# Tuning a minibinder against a DUF3558 domain-containing protein

The starting design was a 94-residue helical minibinder, set against a DUF3558 domain-containing protein from an Actinomycetes bacterium. Nothing here was measured: the structures and binding outcomes are all predictions.

Target: MFKKFALSVLVLALLTACGSTPTQVSAISYRPPLDCNETNVLAALPSELTNAMYIPTQWQPADGTDLKVILDGGGIACTYGVQQAEIGATVSWVKDKSGLFGSRIAAWKGQGFEETSLPGVTADRIFVITADAMNAREIHSWSANILVKGNWIQVSASYVYKNSEATELVNAAISSLRS

Starting binder: MSEEDDELLAELEEALEDVDPNDPRAAREAEKIVHEILVLLNASDVADSPEAEELKEYLRSVMPLGGGASGPGALKSPIERALEAIREFRRAMR

Structure prediction before any mutation:
């Protein structure tokens, strides 16, 4: 009789502890990739995108855009795909210094991003938006802003139609962080 | 550039001009329109021209992905720059 009560008390204590925000900080400091040719993203594109490659881009983002903020923060942005078809993915990475990710949340919510989880993805926070194609000429897009391992990662892809299709791309972006 | 392709490009230019930079969705709308322009240019009879390559490279460089504008009107300058480049291209390809 006594052993059963002790076990029940321990389970309640564990549930209470699981209700707390995780405070464990990784001892490993993760950083953005240094080179778009050294990321895992290209290999994570669908095999149906034959001849997909890294597409070098001389970025000229305007003030107030996420891309400008990311690049000014010492981040990197990389596009991969089939350039002639204009299909692929753009991924960017920046260290989350001084609450940078948190400062963007109000703008993303105003644009229609929704906070969610992605199947098979471990991250601290994820915001997603989808823009459906309304006619044959329009291009579908899927975009995410991800806080993970002390970095802000932004992912956009034209070939992702729902969250369950993003797992390989997003995990490739996360695994491209340097330790 | 064929007359048909130039007419389609003119329609996309107007669509981009009509984007309200103060709309929270403006970044997504502009990105989609620019992508449609890139697809049109890639399929056109001028796809390999230096002018078309320069326009495509410029449009890819100025239009952000991921809809990250920090507030109303942040995309006004990128849209105006893209429109200027598109108009210059159309003039050059007459």
């Amino acid at each position: 009789m006594f052993k059963k009560f002790a076990l029940s008390v321990l389970v309640l204590a564990l549930l209470t502890a699981c209700g707390s925000t995780p405070t464990q900080v990784s001892a490993i400091s993760y950083r953005p990739p240094l080179d778009c040719n050294e990321t895992n993203v290209l290999a994570a594109l669908p095999s149906e995108l034959t001849n997909a490659m890294y597409i070098p881009t001389q970025w000229q983002p305007a003030d107030g855009t996420d891309l400008k903020v990311i690049l000014d923060g010492g981040g990197i942005a990389c596009t991969y795909g089939v350039q002639q078809a204009e299909i692929g993915a753009t991924v960017s990475w920046v260290k989350d210094k001084s609450g940078l990710f948190g400062s963007r949340i109000a703008a993303w919510k105003g644009q229609g991003f929704e906070e969610t989880s992605l199947p098979g993805v471990t991250a601290d926070r994820i915001f997603v938006i989808t823009a459906d194609a309304m006619n044959a000429r329009e291009i579908h897009s899927w975009s995410a802003n991800i806080l993970v391992k002390g970095n802000w990662i932004q992912v956009s892809a034209s070939y992702v139609y729902k969250n369950s299709e993003a797992t390989e791309l997003v995990n490739a972006a996360i695994s491209s962080l340097r330790s | 550039m064929s007359e048909e392709d130039d007419e389609l490009l003119a329609e996309l230019e107007e669509a981009l001009e009509d984007v309200d930079p103060n709309d929270p969705r403006a970044a997504r709308e502009a990105e989609k329109i620019v992508h449609e322009i890139l697809v049109l240019l890639n399929a056109s009879d001028v796809a390999d021209s230096p002018e078309a390559e320069e326009l495509k490279e410029y449009l890819r460089s100025v239009m952000p992905l991921g809809g990250g504008a920090s507030g109303p009107g942040a995309l006004k300058s990128p849209i105006e720059r893209a429109l200027e480049a598109i108009r210059e291209f159309r003039r050059a390809m007459r």

Binder helix 2 lay across the target, with R28 hydrogen bonding to target S141 and S143, and K32 forming a salt bridge with target E138. Binder H35, L38 and N42 gathered around target E86. From helix 3, binder R60 also reached target E86, while S61 packed against target W59 and Q60. The following loop and helix 4 touched target L67 and A62.

## R28S+R60N

Binder R28 bonded to the two target serines and rested against target I129, while binder R60 paired with target E86 and packed on Q83. The prediction for this variant was a large loss in affinity. It had no reliable pose, plausibly because short, neutral side chains offer neither arginine's reach nor its charge.

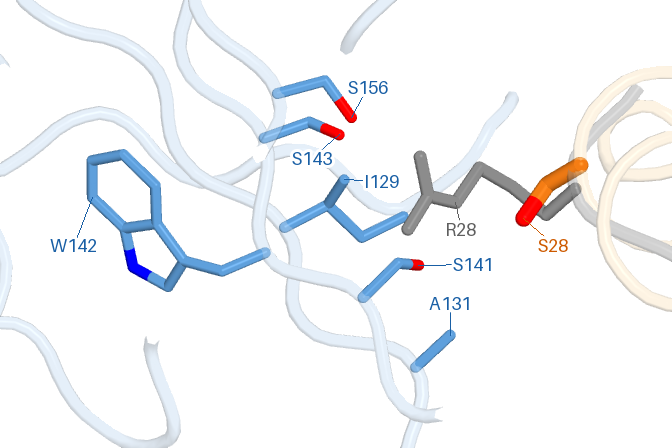
R28S laid onto the earlier pose near target I129, S141 and S143, with the old side chain gray, the new one orange and target residues blue. Each close-up shows one of several predicted models, with close polar atoms joined by dashes; a bond that most other predictions lack is treated as absent in the text.

## L65Y+S70D

In the binder loop, L65 brushed target T90, Q154 and S156, and S70 grazed target G64. With both mutations, predicted binding went down. The variant found no clear placement, so ring bulk and added negative charge remained only suspects.

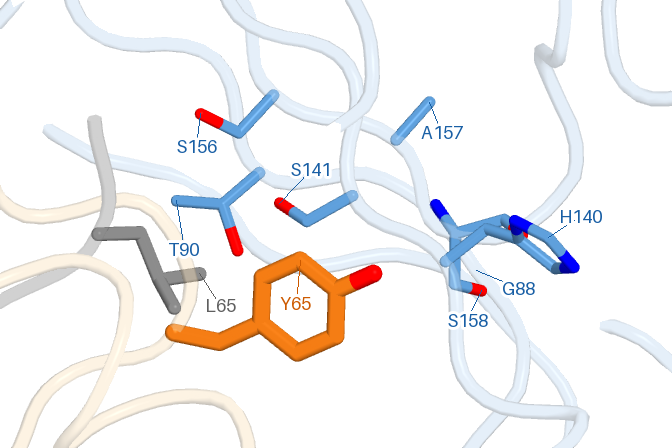
L65Y near target G88, T90 and S156.

## R60I+L65F

Binder R60 held its salt bridge to target E86, and binder L65 sat lightly by target T90. In this binder, the pair sharply reduced predicted binding. No dependable pose emerged. Isoleucine cannot pair with a carboxylate, though a second ring at position 65 may also have fitted poorly.

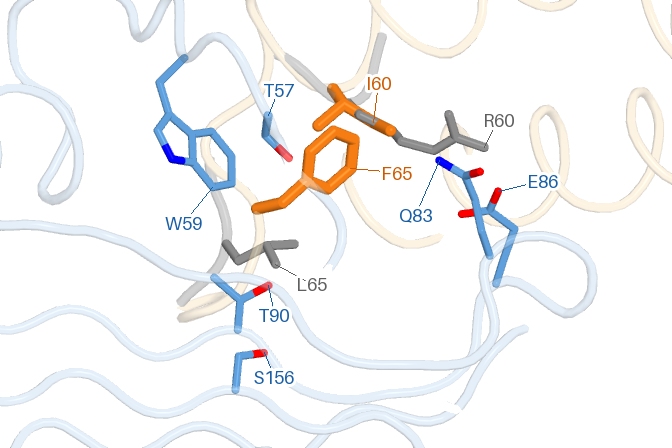
R60I+L65F laid onto the earlier pose near target Q83, E86 and T90.

## Y58T+R60D

Binder Y58 just reached target Q60, while binder R60 engaged target Q83 and E86. The predicted result was a large drop in affinity. The complex was left unresolved, but aspartate would replace attraction to target E86 with likely repulsion.

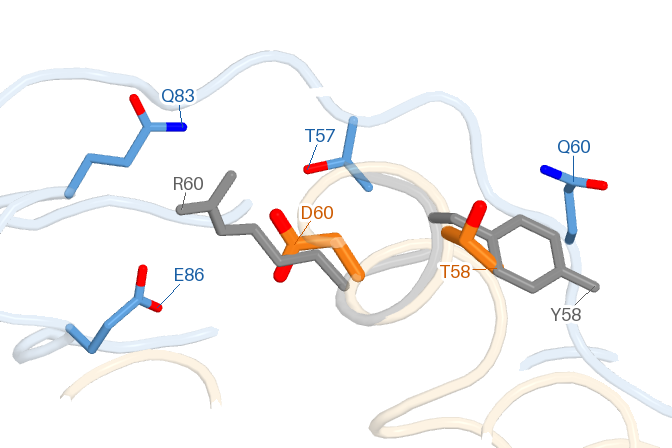
Y58T+R60D laid onto the earlier pose near target Q60, Q83 and E86.

## D23S+S77K

Neither binder D23, in a loop, nor S77, in helix 4, had a lasting target contact. With these mutations, predicted binding went up, and the variant became the best design so far.

The new residues made no lasting contacts either. Binder V62 began packing on target Q60, while R28 lost its bond to target S141 and K32 its bond to the target D132 backbone. These changes do not explain the gain, although a less negative binder might suit this acidic surface.

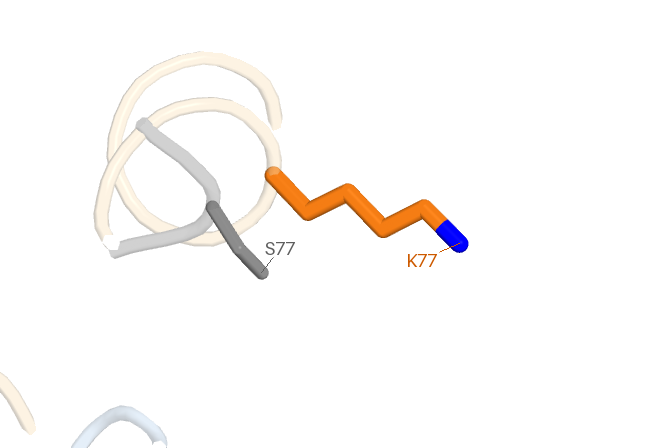
S77K, with no target residue close enough to be drawn.

## R60A+G66P

Binder R60 still paired with target E86, and the backbone of binder G66 hydrogen bonded to target S156. This pair greatly weakened predicted binding, leaving no trustworthy pose. Alanine removes the charge, and proline restricts the backbone and lacks an amide hydrogen, so either could have been responsible.

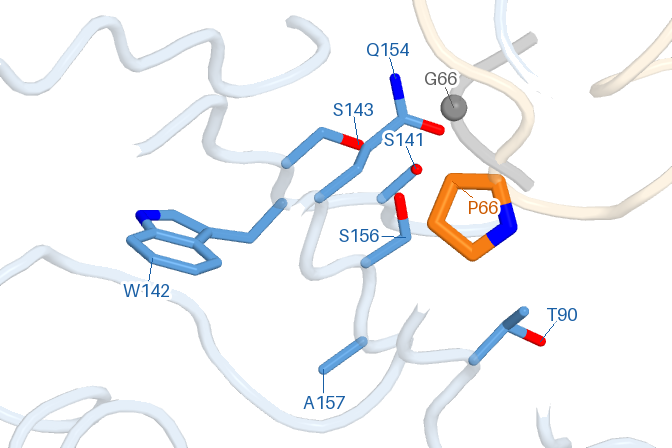
G66P laid onto the earlier pose near target S143, Q154 and S156.

## R25E+G68A

Binder R25, in helix 2, bonded to the backbone of target Q111, while loop residue G68 had no persistent partner. The prediction was a loss in affinity. No placement was convincing. Glutamate cannot donate hydrogen bonds as arginine does, and alanine may have constrained the loop.

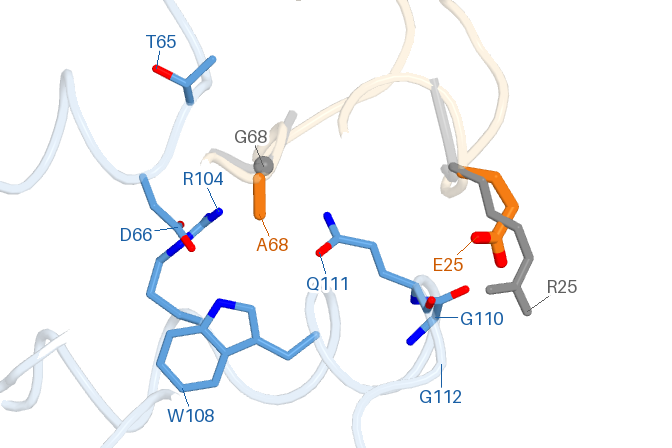
R25E+G68A near target D66, G110 and Q111.

## R25Y+G66A

Binder R25 bonded to the target Q111 backbone, and binder G66 used its own backbone to bond to target S156. When both were replaced, predicted binding fell. Y25 only grazed target Q111, and A66 only brushed target S143 and S156. Losing those hydrogen bonds probably mattered, and even a methyl group may crowd position 66.

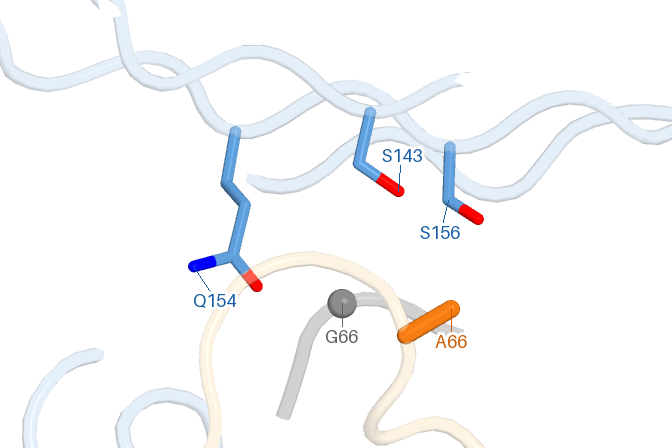
G66A near target S143, Q154 and S156.

## K32G+R81Q

By now, binder K32 only skimmed target A131, E138 and I139, and R81 in helix 4 had no regular contact. The pair strongly boosted predicted binding and was carried forward in the best design so far.

G32 lay lightly against target R137, E138 and I139, and Q81 grazed target A62. More tellingly, the binder shifted. Its R25 now bonded to the target D132 backbone and packed on M134 and E138, although binder N42, R60 and S61 each gave up a contact. Glycine usually destabilizes a helix, but removing a side chain may have let helix 2 settle against this target loop. The share due to R81Q was not separated.

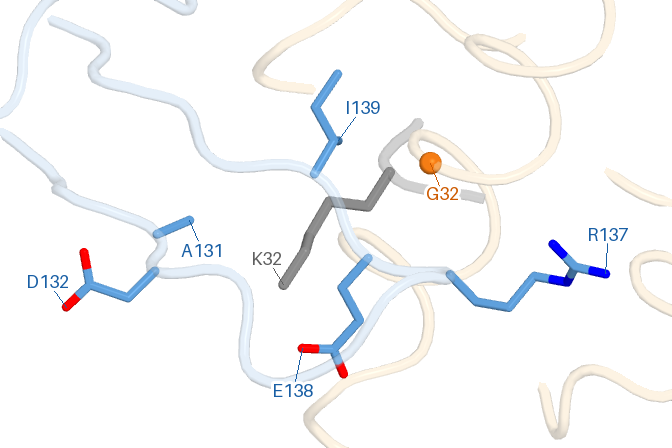
K32G near target R137, E138 and I139.

## R28K+G32Q

Binder R28 now packed on target A131 and E138 and bonded to the backbones of D132 and I139, with binder G32 close by. The prediction here was a large loss in affinity.

The pose moved again. K28 made only a hydrogen bond to target S141. Q32 packed on target E138 and I139 and bonded to the I139 backbone, but binder R25 lost its hold on target D132 and E138, including a salt bridge. Glutamine may have displaced the helix, or lysine may have failed to replace arginine's broad hydrogen-bonding group. New contacts at a mutated position can accompany greater losses nearby.

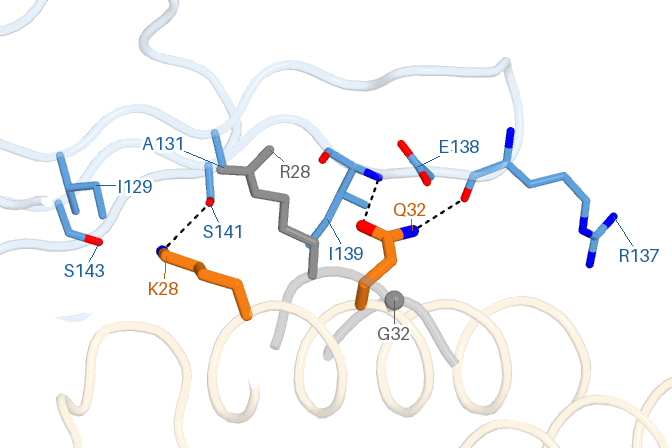
R28K+G32Q near target A131, E138, I139 and S141.

## N42V+E53V

Binder N42 bonded to target E86 and the Q83 backbone and packed on Q83 and Q84, while binder E53 merely brushed target Q83. With two valines, predicted binding dropped steeply. No settled pose remained. Valine's side chain cannot hydrogen bond, which makes position 42 the likelier cause.

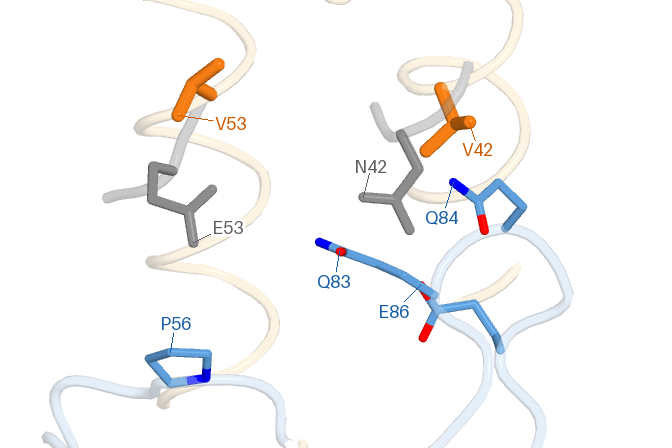
N42V+E53V near target Q83, Q84 and E86.

## E31M+E57K

Binder E31 grazed target I139. Binder E57, in helix 3, packed on target T57 and Q58 and bonded to the Q58 backbone. The pair greatly reduced predicted binding.

M31 still only grazed target I139, and K57 made faint contact with target P56 and T57. Packing changed in both directions elsewhere, with binder P64 gaining target W59 and binder L65 gaining target T79 but losing I139. The lost E57 hydrogen bond may have contributed.

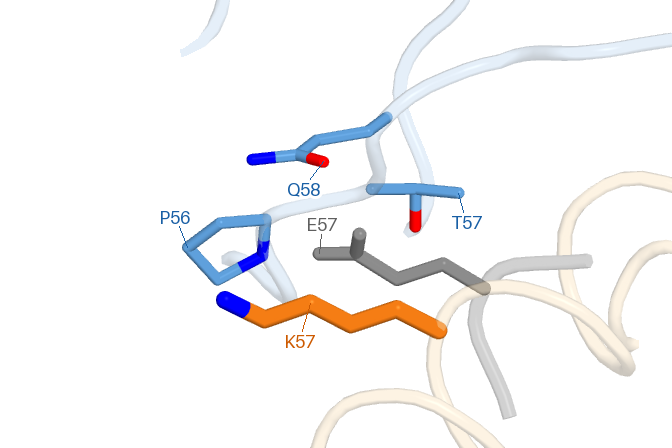
E57K near target P56, T57 and Q58.

## L12I+E31M

Binder L12, in helix 1, brushed target R137, and binder E31 again sat at the edge of target I139. The predicted outcome was a large fall in affinity.

I12 lost its contact and M31 gained nothing, while binder R25, V39 and N42 lost packing on target E138, A85 and Q83, respectively. Both variants containing E31M fared badly, which cast suspicion on it, but its slight contact does not explain why.

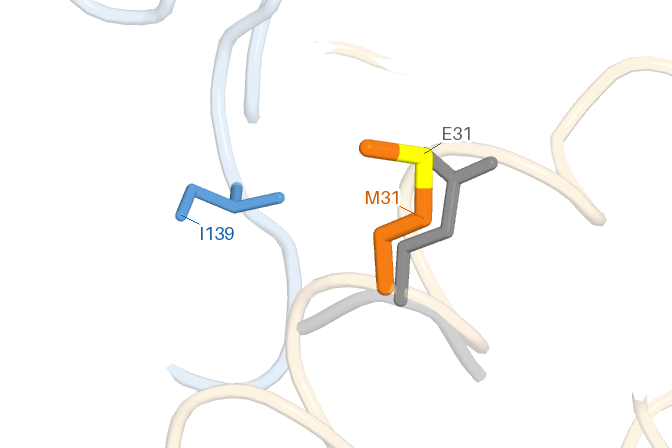
E31M near target I139.

## M63F+P78A

Neither binder M63, in the loop, nor P78, in helix 4, held a consistent target contact. With both changed, predicted binding rose, making this the best design so far.

F63 stayed clear of the target and A78 just touched target A62. However, binder P64 now packed on target W59 and T90, and binder L65 on target T79, while V39, N42 and E57 of the binder lost some packing. The mutations may have acted indirectly by reshaping the loop.

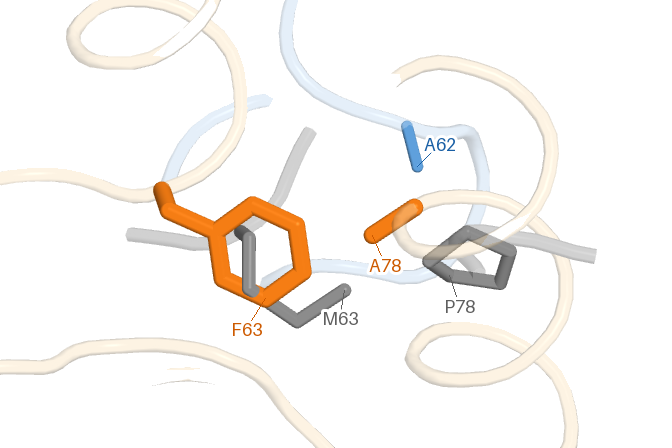
M63F+P78A near target A62.

## F63M+K77S

This variant restored two starting residues: binder F63 had no regular target contact, and K77 brushed target A62 and D63. The reversal lowered predicted binding.

Neither M63 nor S77 engaged the target, and the packing just gained by binder P64 and L65 disappeared even though A78 remained. That suggested F63, K77 or both helped position the loop. Such packing was not sufficient by itself, since the E31M+E57K variant had some of it too.

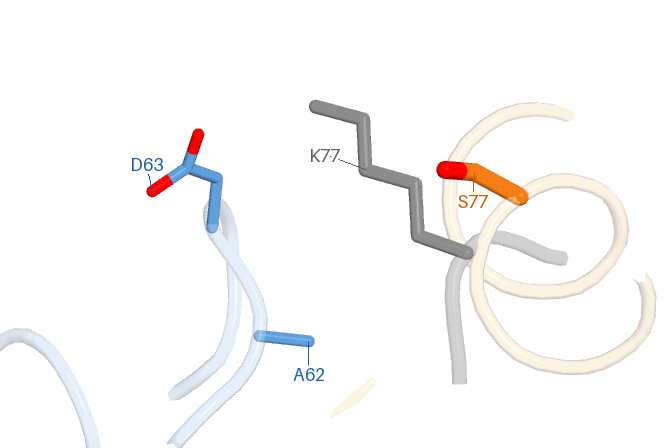
K77S near target A62 and D63.

## A15I+R60Q

Binder A15, in helix 1, grazed target R137, and binder R60 formed the salt bridge with target E86. The prediction was a large loss in affinity.

I15 remained peripheral. Q60 of the binder packed on and bonded to target Q83, but the salt bridge was gone. Binder H35 and N42 also lost their bonds to the nearby target backbone. A neutral hydrogen bond apparently could not stand in for the charge pair.

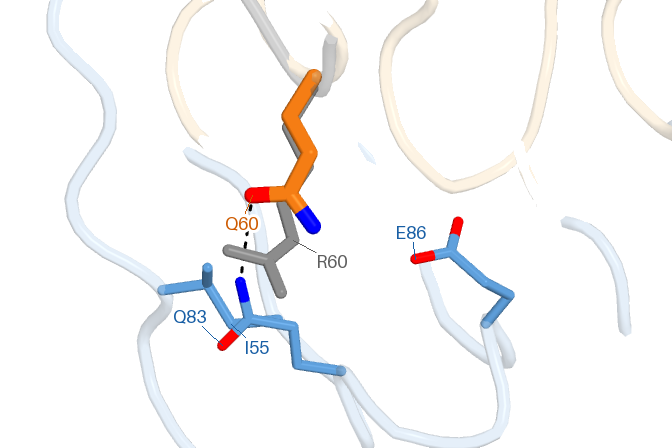
R60Q near target I55, Q83 and E86.

## The final design and what this target wants

The best design overall carried D23S+S77K, K32G+R81Q and M63F+P78A. It had a confidently modelled interface and was predicted to bind far better than the start.

Final binder: MSEEDDELLAELEEALEDVDPNSPRAAREAEGIVHEILVLLNASDVADSPEAEELKEYLRSVFPLGGGASGPGALKKAIEQALEAIREFRRAMR

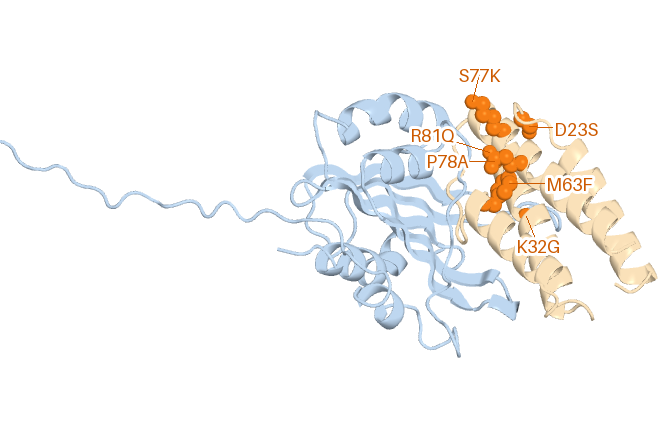
The whole final complex, with the target pale blue, the binder pale orange and side chains that differ from the start as orange spheres.

The predictions favored a binder built around two acidic target residues. At target E86, they favored binder R60 for the salt bridge, H35 and N42 for hydrogen bonds, and L38 and V39 for packing. Every variant replacing R60 fared far worse, though each included a second mutation. Around target D132 and E138, they favored arginines at binder positions 25 and 28 and glycine at 32, with binder I33 and E36 meeting target R137.

In the binder loop, the predictions favored P64 against target W59 and T90, leucine at 65 against target T79 and E86 through G88, and glycines at 66 and 67 whose backbones bonded to target A157 and S156. Binder S61 and Q81 held the backbone of target Q60. Binder F63 and K77 were worth keeping together despite little direct contact.

Judged only in pairs, the mutations to avoid were those that removed the arginines at binder positions 25, 28 or 60, refilled 32, put rings at 65, replaced the glycines at 66 or 68, made 31 or 42 hydrophobic, or reversed the charge at 57.